# Shaping a nanobody against a Cohaesibacter Tat pathway signal sequence domain protein

The surface covered by this nanobody consisted mostly of β-strands and their adjoining loops. It belonged to the Tat pathway signal sequence domain protein from Cohaesibacter, and it mixed nonpolar methionine, phenylalanine and proline side chains with charged aspartate and arginine.

Target sequence: MRTLIFSTVVSCLTLIQPALAQQGGSLDLELNNSVQHDGVCRLSFMVRNGLTVPVKDVGLEVVLLNKDGLAQDFMMLRTGELIKGKRRVRQFDLPDVSCGDIGEILINDVADCQGEGLSPANCLAVLSASSRTSIKLGL

Starting nanobody: QVQLVESGGGLVQPRGSLRLSCAASGFTFRFFATSWYRQAPGKEREMVSTIYPFRNSTNYSDSVKGRFTISRDNAKNTVYLHMNSLKPEDTAVYYCNAWDNIDNPWGQGTQVTVSS

The predicted pose of the binder on its target:
């Protein structure tokens, strides 16, 4: 009587969690205000570094969508230096654009994320977006 | 560090043409809007033209529309202003401005003089 022993290899999947995701930290981006001035639409972003490390810069590829939801252009929004735990206002000026023609700003990608242990992928994973204006800020 | 350098200014006769160049280092025009401004003696600096990066969307002030053309060459990292049918009122220092959302740097300017 031959007993067949089936060895089941249970692969132990180790959860490799980035330190940033495990701490629940976030990069917070809020479209805080819009002001029309002489053919320039000035957008004010409130940016908060909720991470455990300083950020030297975040480069966001953004898309301007009109009120009909149609893509108008792609541009880079840069945050500049984000001191740990601090909020900072950054202005994003759109020359020859009417603020009233913008329906949404879509964050299409994180193109660059500079800081110790930071990458575009892990910065995207912790990015939070909101708006206090009639212009939507989407992920 | 971002630097913008304008060139191509000079003295030109009415109805003449010039091409201005704005060359960048430490920066790429591919992802940012770029504008030409001008400032005539005793006047406020005024926007002349703007080019957007992806669709190359362009705008012109009414005073230059149909005479000036803005363009970008990503391989040379340069923005141009082709100026045709020049008039004495086009006499000004012309400035390049990059909308990089940090410093929004300016070039030093290039003088265009259209003789009267």
């Amino acid at each position: 009587m031959r007993t067949l022993i089936f060895s089941t290899v249970v692969s132990c999947l180790t959860l490799i969690q980035p330190a940033l995701a495990q701490q629940g930290g976030s990069l917070d981006l809020e479209l805080n205000n819009s002001v029309q001035h002489d053919g320039v639409c000035r957008l004010s972003f409130m940016v908060r570094n909720g991470l455990t490390v300083p950020v030297k810069d975040v480069g966001l590829e953004v898309v301007l969508l009109n009120k009909d939801g149609l893509a108008q252009d792609f541009m880079m929004l840069r945050t500049g230096e984000l001191i740990k735990g601090k909020r900072r206002v950054r202005q994003f000026d759109l020359p020859d654009v009417s603020c009233g023609d913008i329906g949404e700003i879509l964050i299409n990608d994180v193109a660059d994320c500079q800081g110790e242990g930071l990458s575009p992928a892990n910065c995207l994973a912790v990015l939070s977006a909101s708006s206090r204006t009639s212009i939507k800020l989407g992920l | 560090q971002v630097q913008l350098v304008e060139s191509g200014g000079g003295l030109v006769q009415p109805r003449g043409s010039l091409r201005l160049s704005c060359a960048a280092s430490g920066f790429t025009f591919r992802f940012f809007a770029t504008s030409w401004y001008r400032q005539a003696p005793g006047k406020e600096r005024e926007m002349v033209s703007t080019i957007y990066p992806f669709r190359n969307s362009t705008n012109y002030s009414d005073s230059v529309k149909g005479r000036f053309t803005i363009s970008r060459d990503n391989a040379k990292n340069t923005v141009y202003l082709h100026m045709n049918s020049l008039k004495p009122e086009d006499t000004a220092v012309y400035y390049c401005n990059a909308w990089d959302n940090i410093d929004n740097p300016w070039g030093q300017g290039t003088q265009v003089t259209v003789s009267s």

Each round mutated the running best, initially this starting design. All structures and outcomes came from computational prediction, and none was checked by experiment. Residues are numbered sequentially along each chain, not by an antibody scheme, and CDR1, CDR2 and CDR3 are the nanobody's binding loops.

## CDR1 and CDR3 against the strands

Round 1 combined Phe31→Tyr and Asn101→Asp. Phe31 had rested on target Met76, with a hydrogen bond between their backbones, while Asn101 had touched target Phe92. The pair was predicted to be severely damaging. The variant could not be placed reliably on the target, so no contacts explained the result or singled out either mutation.

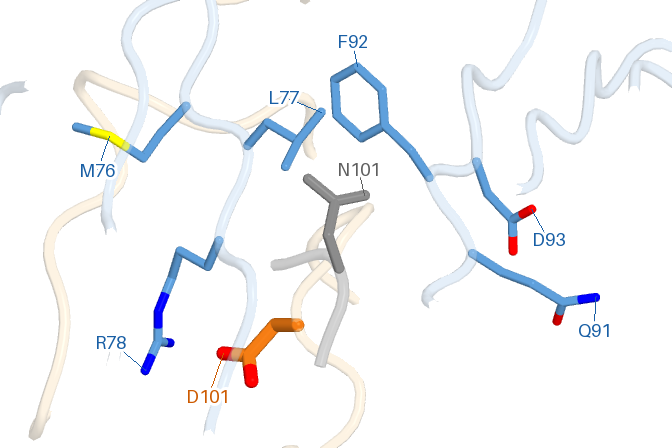
Asn101→Asp overlaid on the earlier pose near target Arg78 and Phe92, with the old side chain gray, the new one orange and target residues blue. Dashes in these pictures mark polar contacts in a single prediction; the text counts only contacts that most of the models share.

Round 2 tried Trp99→Ala, where the tryptophan had lain against target Asp93 and Pro95. This too was predicted to be highly damaging. Alanine kept no steady contact, the binder shifted, and its Thr50 lost a hydrogen bond to target Asp96. The broad indole ring probably both covered the proline and steadied the surrounding interface.

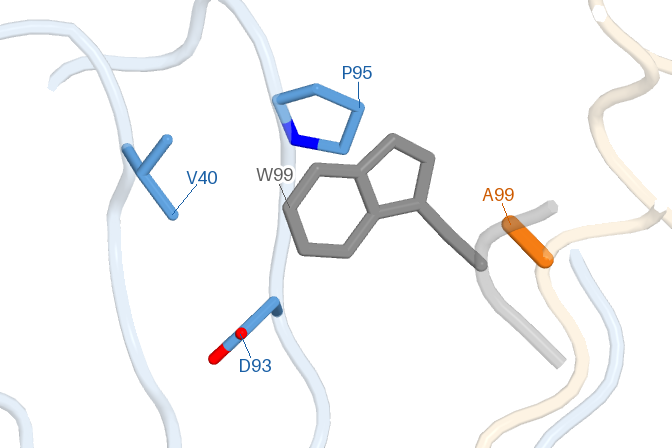
Trp99→Ala beside target Val40, Asp93 and Pro95.

## CDR2 and its neighbours across the interface

Round 3 paired Phe31→Val, at the contact with target Met76, and Thr50→Tyr. Thr50 had touched target Pro95 and hydrogen-bonded to Asp96. The mutations were predicted to be tolerated, an essentially neutral result, and were not kept. In a shifted pose, Val31 touched target Glu61, Phe74 and Met76 without the backbone bond, Tyr50 still bonded to Asp96, and binder Arg30 formed a salt bridge with Glu61. Gains and losses may have cancelled.

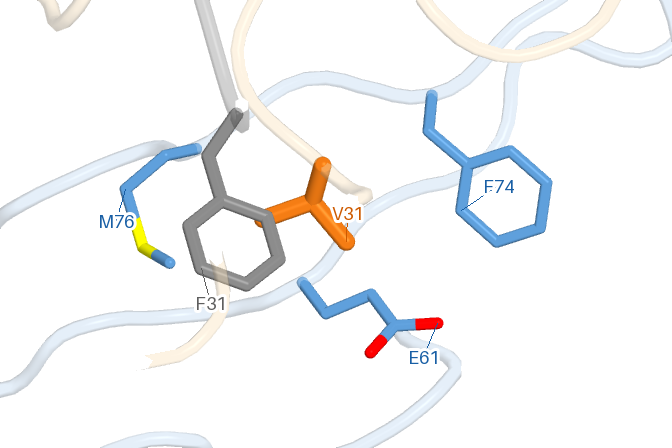
Phe31→Val among target Glu61, Phe74 and Met76.

Round 4 combined Phe31→Tyr with Arg55→Tyr. Phe31 had sat on target Met76, whereas Arg55 had only grazed target Gln72 and Asp73. Predicted to be advantageous, this variant became the running best.

Tyr31 preserved the old contacts, while Tyr55 lay along target Ala71 through Phe74 and made a backbone hydrogen bond with Asp73. An aromatic ring plausibly suited this stretch better than a flexible arginine, although this round alone could not divide the credit. The presence of Tyr31 also made Asp101 the likelier culprit in round 1.

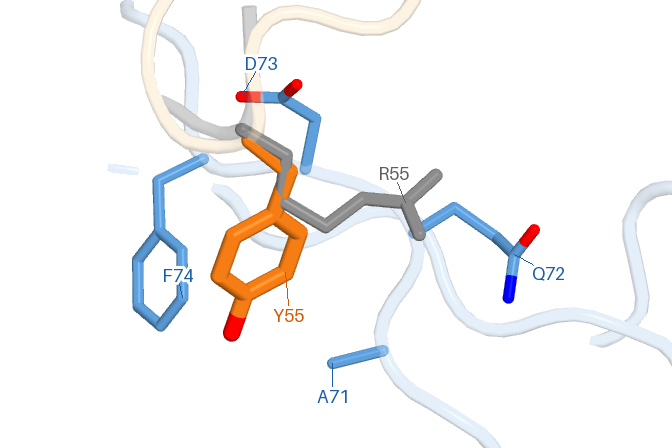
Arg55→Tyr alongside target Ala71, Gln72, Asp73 and Phe74.

## Around the target's charged side chains

Round 5 introduced Asp103→Arg at a position with no lasting target contact. The mutation was predicted to be damaging and was dropped. It placed a positive charge near target Arg78, suggesting repulsion, and binder Tyr55 also lost its hydrogen bond to target Asp73. Charge can matter even without direct contact.

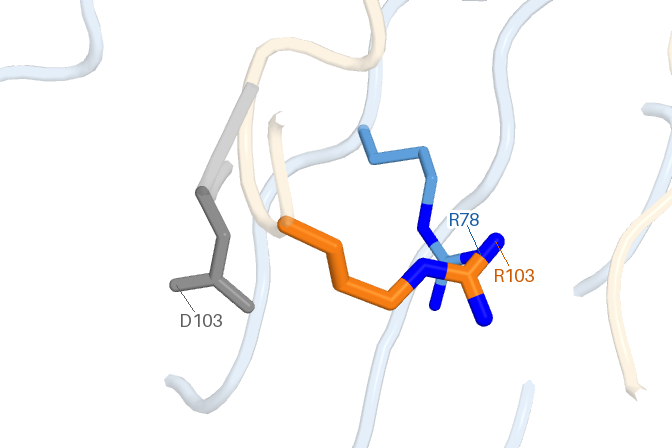
Asp103→Arg near target Arg78.

Round 6 tested Asn59→His, where the asparagine had leaned on target Asp96. The change was predicted to be advantageous and joined the running best. His59 hydrogen-bonded to target Asp73 and the backbone of Asp96, so its imidazole ring may have helped by linking two segments of the target. Other contacts changed too: binder Phe54 reached target Glu61, Met75 and Met76, while binder Phe32 let go of Met76 and Arg78.

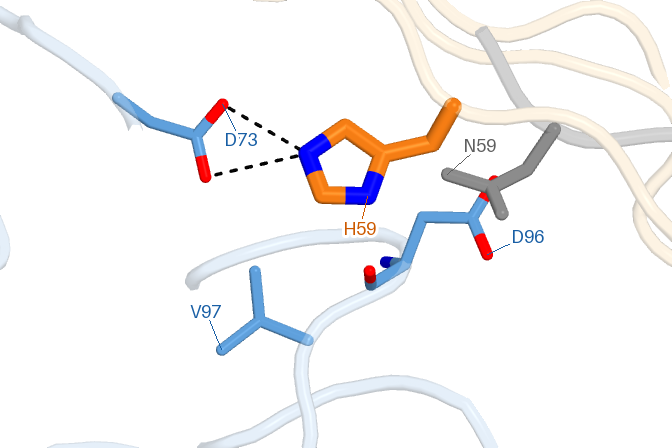
Asn59→His with target Asp73, Asp96 and Val97.

## The methionine strand and nearby proline

Round 7 made Ser35→Asn and Tyr52→Ser. Ser35 had only brushed target Pro95, while Tyr52 had nestled against target Asp73, Met75 and Pro95 and hydrogen-bonded to the proline's backbone. Together they were predicted to be severely damaging. Neither new residue held a contact, and the binder moved. Loss of the well-connected tyrosine seemed the likelier cause, though it was not tested alone.

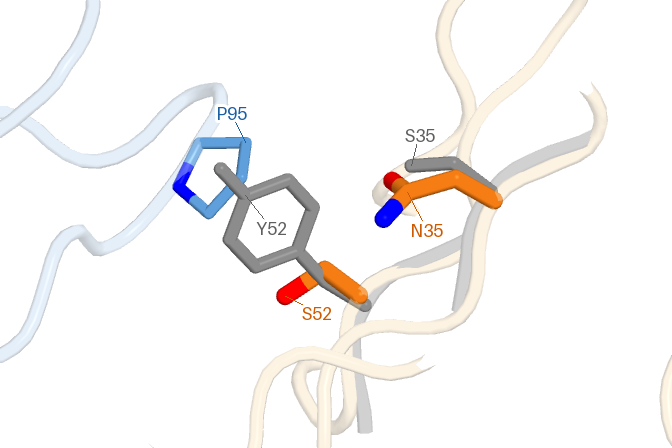
Tyr52→Ser and Ser35→Asn near target Pro95, with the old binder overlaid on the new pose.

Round 8 brought Phe32→Tyr to a position that by then had no stable target contact. It was predicted to be advantageous and was carried forward. The pose shifted, Tyr32 settled on target Met76, and neighbouring Tyr31 gained a hydrogen bond to target Glu61 and contact with Met75. Some contacts with target Pro95 and Asp96 were lost. The added hydroxyl showed no hydrogen bond to the target, so the benefit may have come from reseating CDR1.

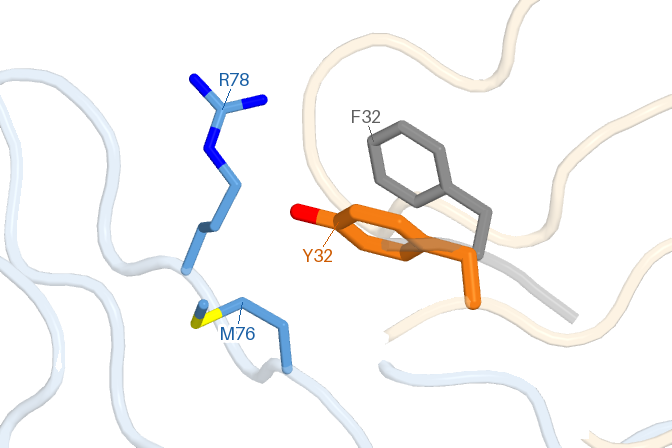
Phe32→Tyr beside target Met76 and Arg78.

Round 9 applied the reversal Tyr55→Arg to the ring spanning target Ala71 through Phe74. This was predicted to be damaging, and Tyr55 stayed. The arginine merely skimmed target Gln72 and made no salt bridge with nearby Asp73. As a single mutation, it supported the inference from round 4 that tyrosine's broad contact was useful in itself.

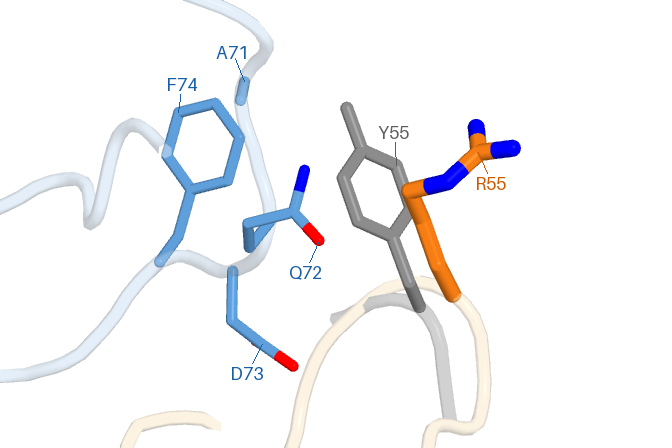
Tyr55→Arg alongside target Ala71 through Phe74.

## CDR3 between target Pro95 and Arg78

Round 10 tested Trp99→Leu, replacing the ring that covered target Asp93 and Pro95. The prediction was of a strongly damaging change. Leucine still reached Pro95 but not Asp93, and binder Thr50 again lost its hydrogen bond to target Asp96. Taken with the alanine result, this suggested that the site needed tryptophan's size and flat shape as well as its nonpolar character.

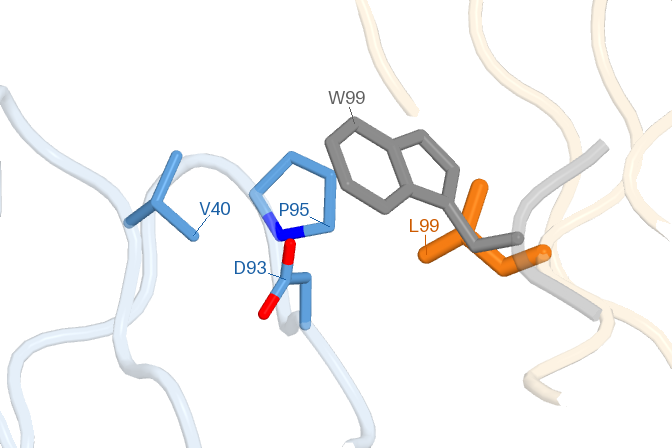
Trp99→Leu beside target Val40, Asp93 and Pro95.

Round 11 made Asn101→Arg. In the running best, the asparagine had touched target Arg78 and Phe92 and hydrogen-bonded to the Arg78 backbone. Its replacement was predicted to be severely damaging. Arg101 found no steady partner, and binder Tyr31 lost its hold on target Glu61 and Met75. Repulsion from Arg78 may have contributed, but negatively charged aspartate had also featured in a damaging pair, so a compact, neutral amide may simply have fitted best.

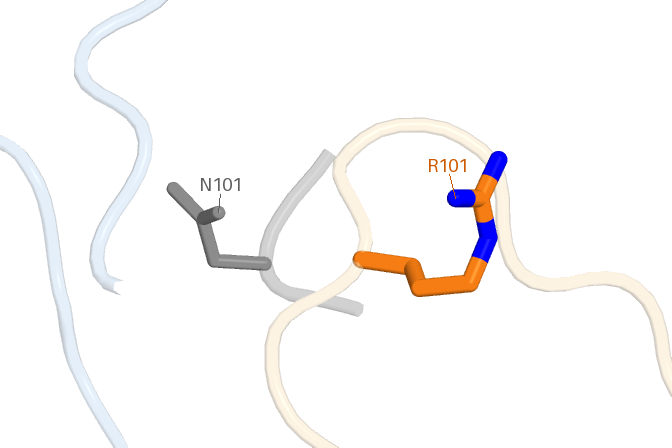
Asn101→Arg with the old binder overlaid on the new pose and no target residue near enough to draw.

## CDR2 around target Asp73

Round 12 joined Tyr31→Ser with Tyr52→Phe. Tyr31 had engaged target Glu61, Met75 and Met76, and Tyr52 had contacted target Asp73, Met75, Pro95 and Val97. The combination was predicted to be damaging. Ser31 scarcely reached Met76, while Phe52 kept most of the ring contacts but lost Val97 and the hydrogen bond to the Pro95 backbone. Either the missing ring at 31 or the missing hydroxyl at 52 could have been responsible.

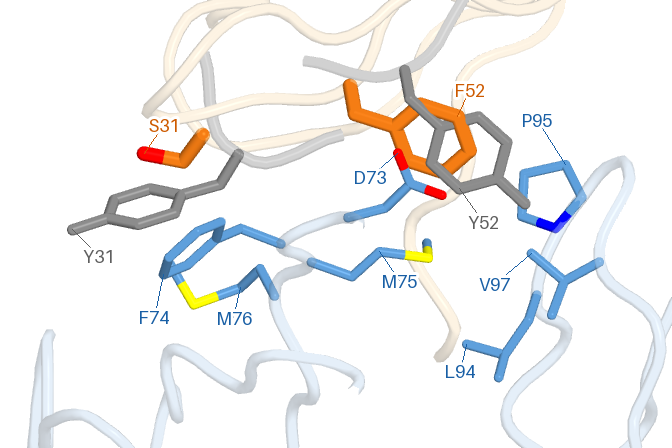
Tyr52→Phe and Tyr31→Ser with target Asp73, Met75, Met76, Pro95 and Val97.

Round 13 coupled Tyr52→Ile with His59→Asn. Tyr52 had bridged target Met75 and Pro95, while His59, now without its earlier hydrogen bonds, had rested on target Asp96. These mutations were predicted to be highly damaging. Ile52 touched only Asp96, and although Asn59 hydrogen-bonded to that residue, binder Thr50 and Phe54 lost their hydrogen bonds to the target. A shorter, branched side chain probably could not span the tyrosine's site, but undoing His59 may also have cost something.

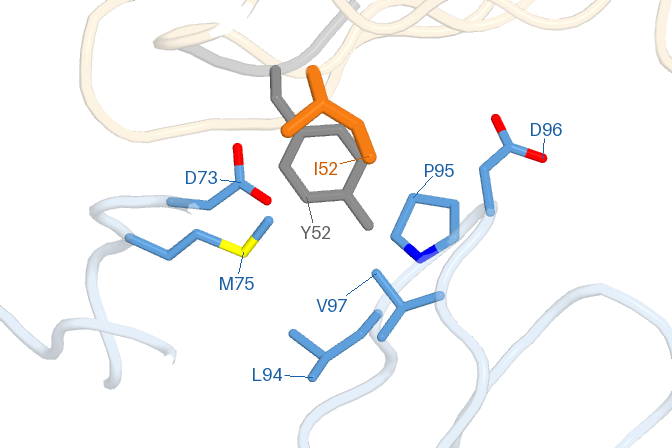
Tyr52→Ile among target Asp73, Met75, Pro95 and Asp96.

Round 14 tried Tyr52→Glu with Pro53→Thr. Both old residues had touched target Asp73 and Met75, with the tyrosine also reaching Pro95 and Val97. A severely damaging effect was predicted, and no dependable pose emerged to explain it. Placing a carboxylate near the target's aspartates and loosening the loop by removing proline were both plausible causes.

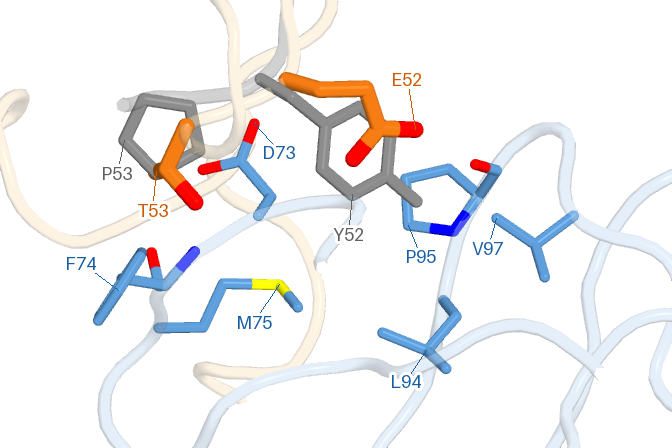
Tyr52→Glu and Pro53→Thr overlaid on the earlier pose near target Asp73, Met75 and Pro95.

Round 15 combined Phe54→Leu and Tyr55→Ile. Phe54 had touched target Phe74, Tyr55 had covered target Ala71 through Phe74, and each had made a backbone hydrogen bond with Asp73. The pair was predicted to be damaging. Leu54 retained its bond and its contact with Phe74, whereas Ile55 had no persistent contact, pointing to position 55 as the likelier source of the loss.

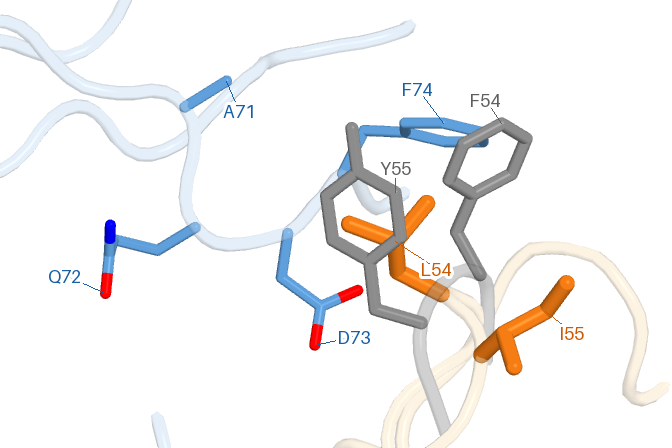
Tyr55→Ile and Phe54→Leu alongside target Ala71 through Phe74.

## The whole interface

The overall best was the design from round 8, carrying Phe31→Tyr, Phe32→Tyr, Arg55→Tyr and Asn59→His. Together these were predicted to be strongly advantageous over the start, with a confidently modelled interface.

Final nanobody: QVQLVESGGGLVQPRGSLRLSCAASGFTFRYYATSWYRQAPGKEREMVSTIYPFYNSTHYSDSVKGRFTISRDNAKNTVYLHMNSLKPEDTAVYYCNAWDNIDNPWGQGTQVTVSS

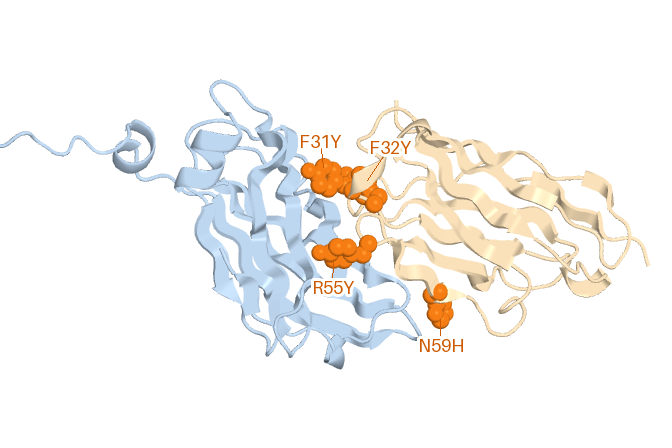
The final complex, with the target pale blue, the binder pale orange and the side chains that differ from the start as orange spheres.

The predictions favored aromatic side chains at three main binder positions: Tyr52 between target Met75 and Pro95, Tyr55 along target Ala71 through Phe74, and Trp99 over target Asp93 and Pro95. Single mutations supported the last two, whereas Tyr52 was only ever changed alongside another residue. The favored design also set Tyr31 and Tyr32 against target Met76, His59 beside target Asp96, and neutral Asn101 against target Arg78 and Phe92, while binder Asp100 and Asp103 both formed salt bridges with Arg78.

The predictions argued against trading the rings at 52, 55 and 99 for nonaromatic side chains, putting a charge at 101, or bringing positive charge close to target Arg78.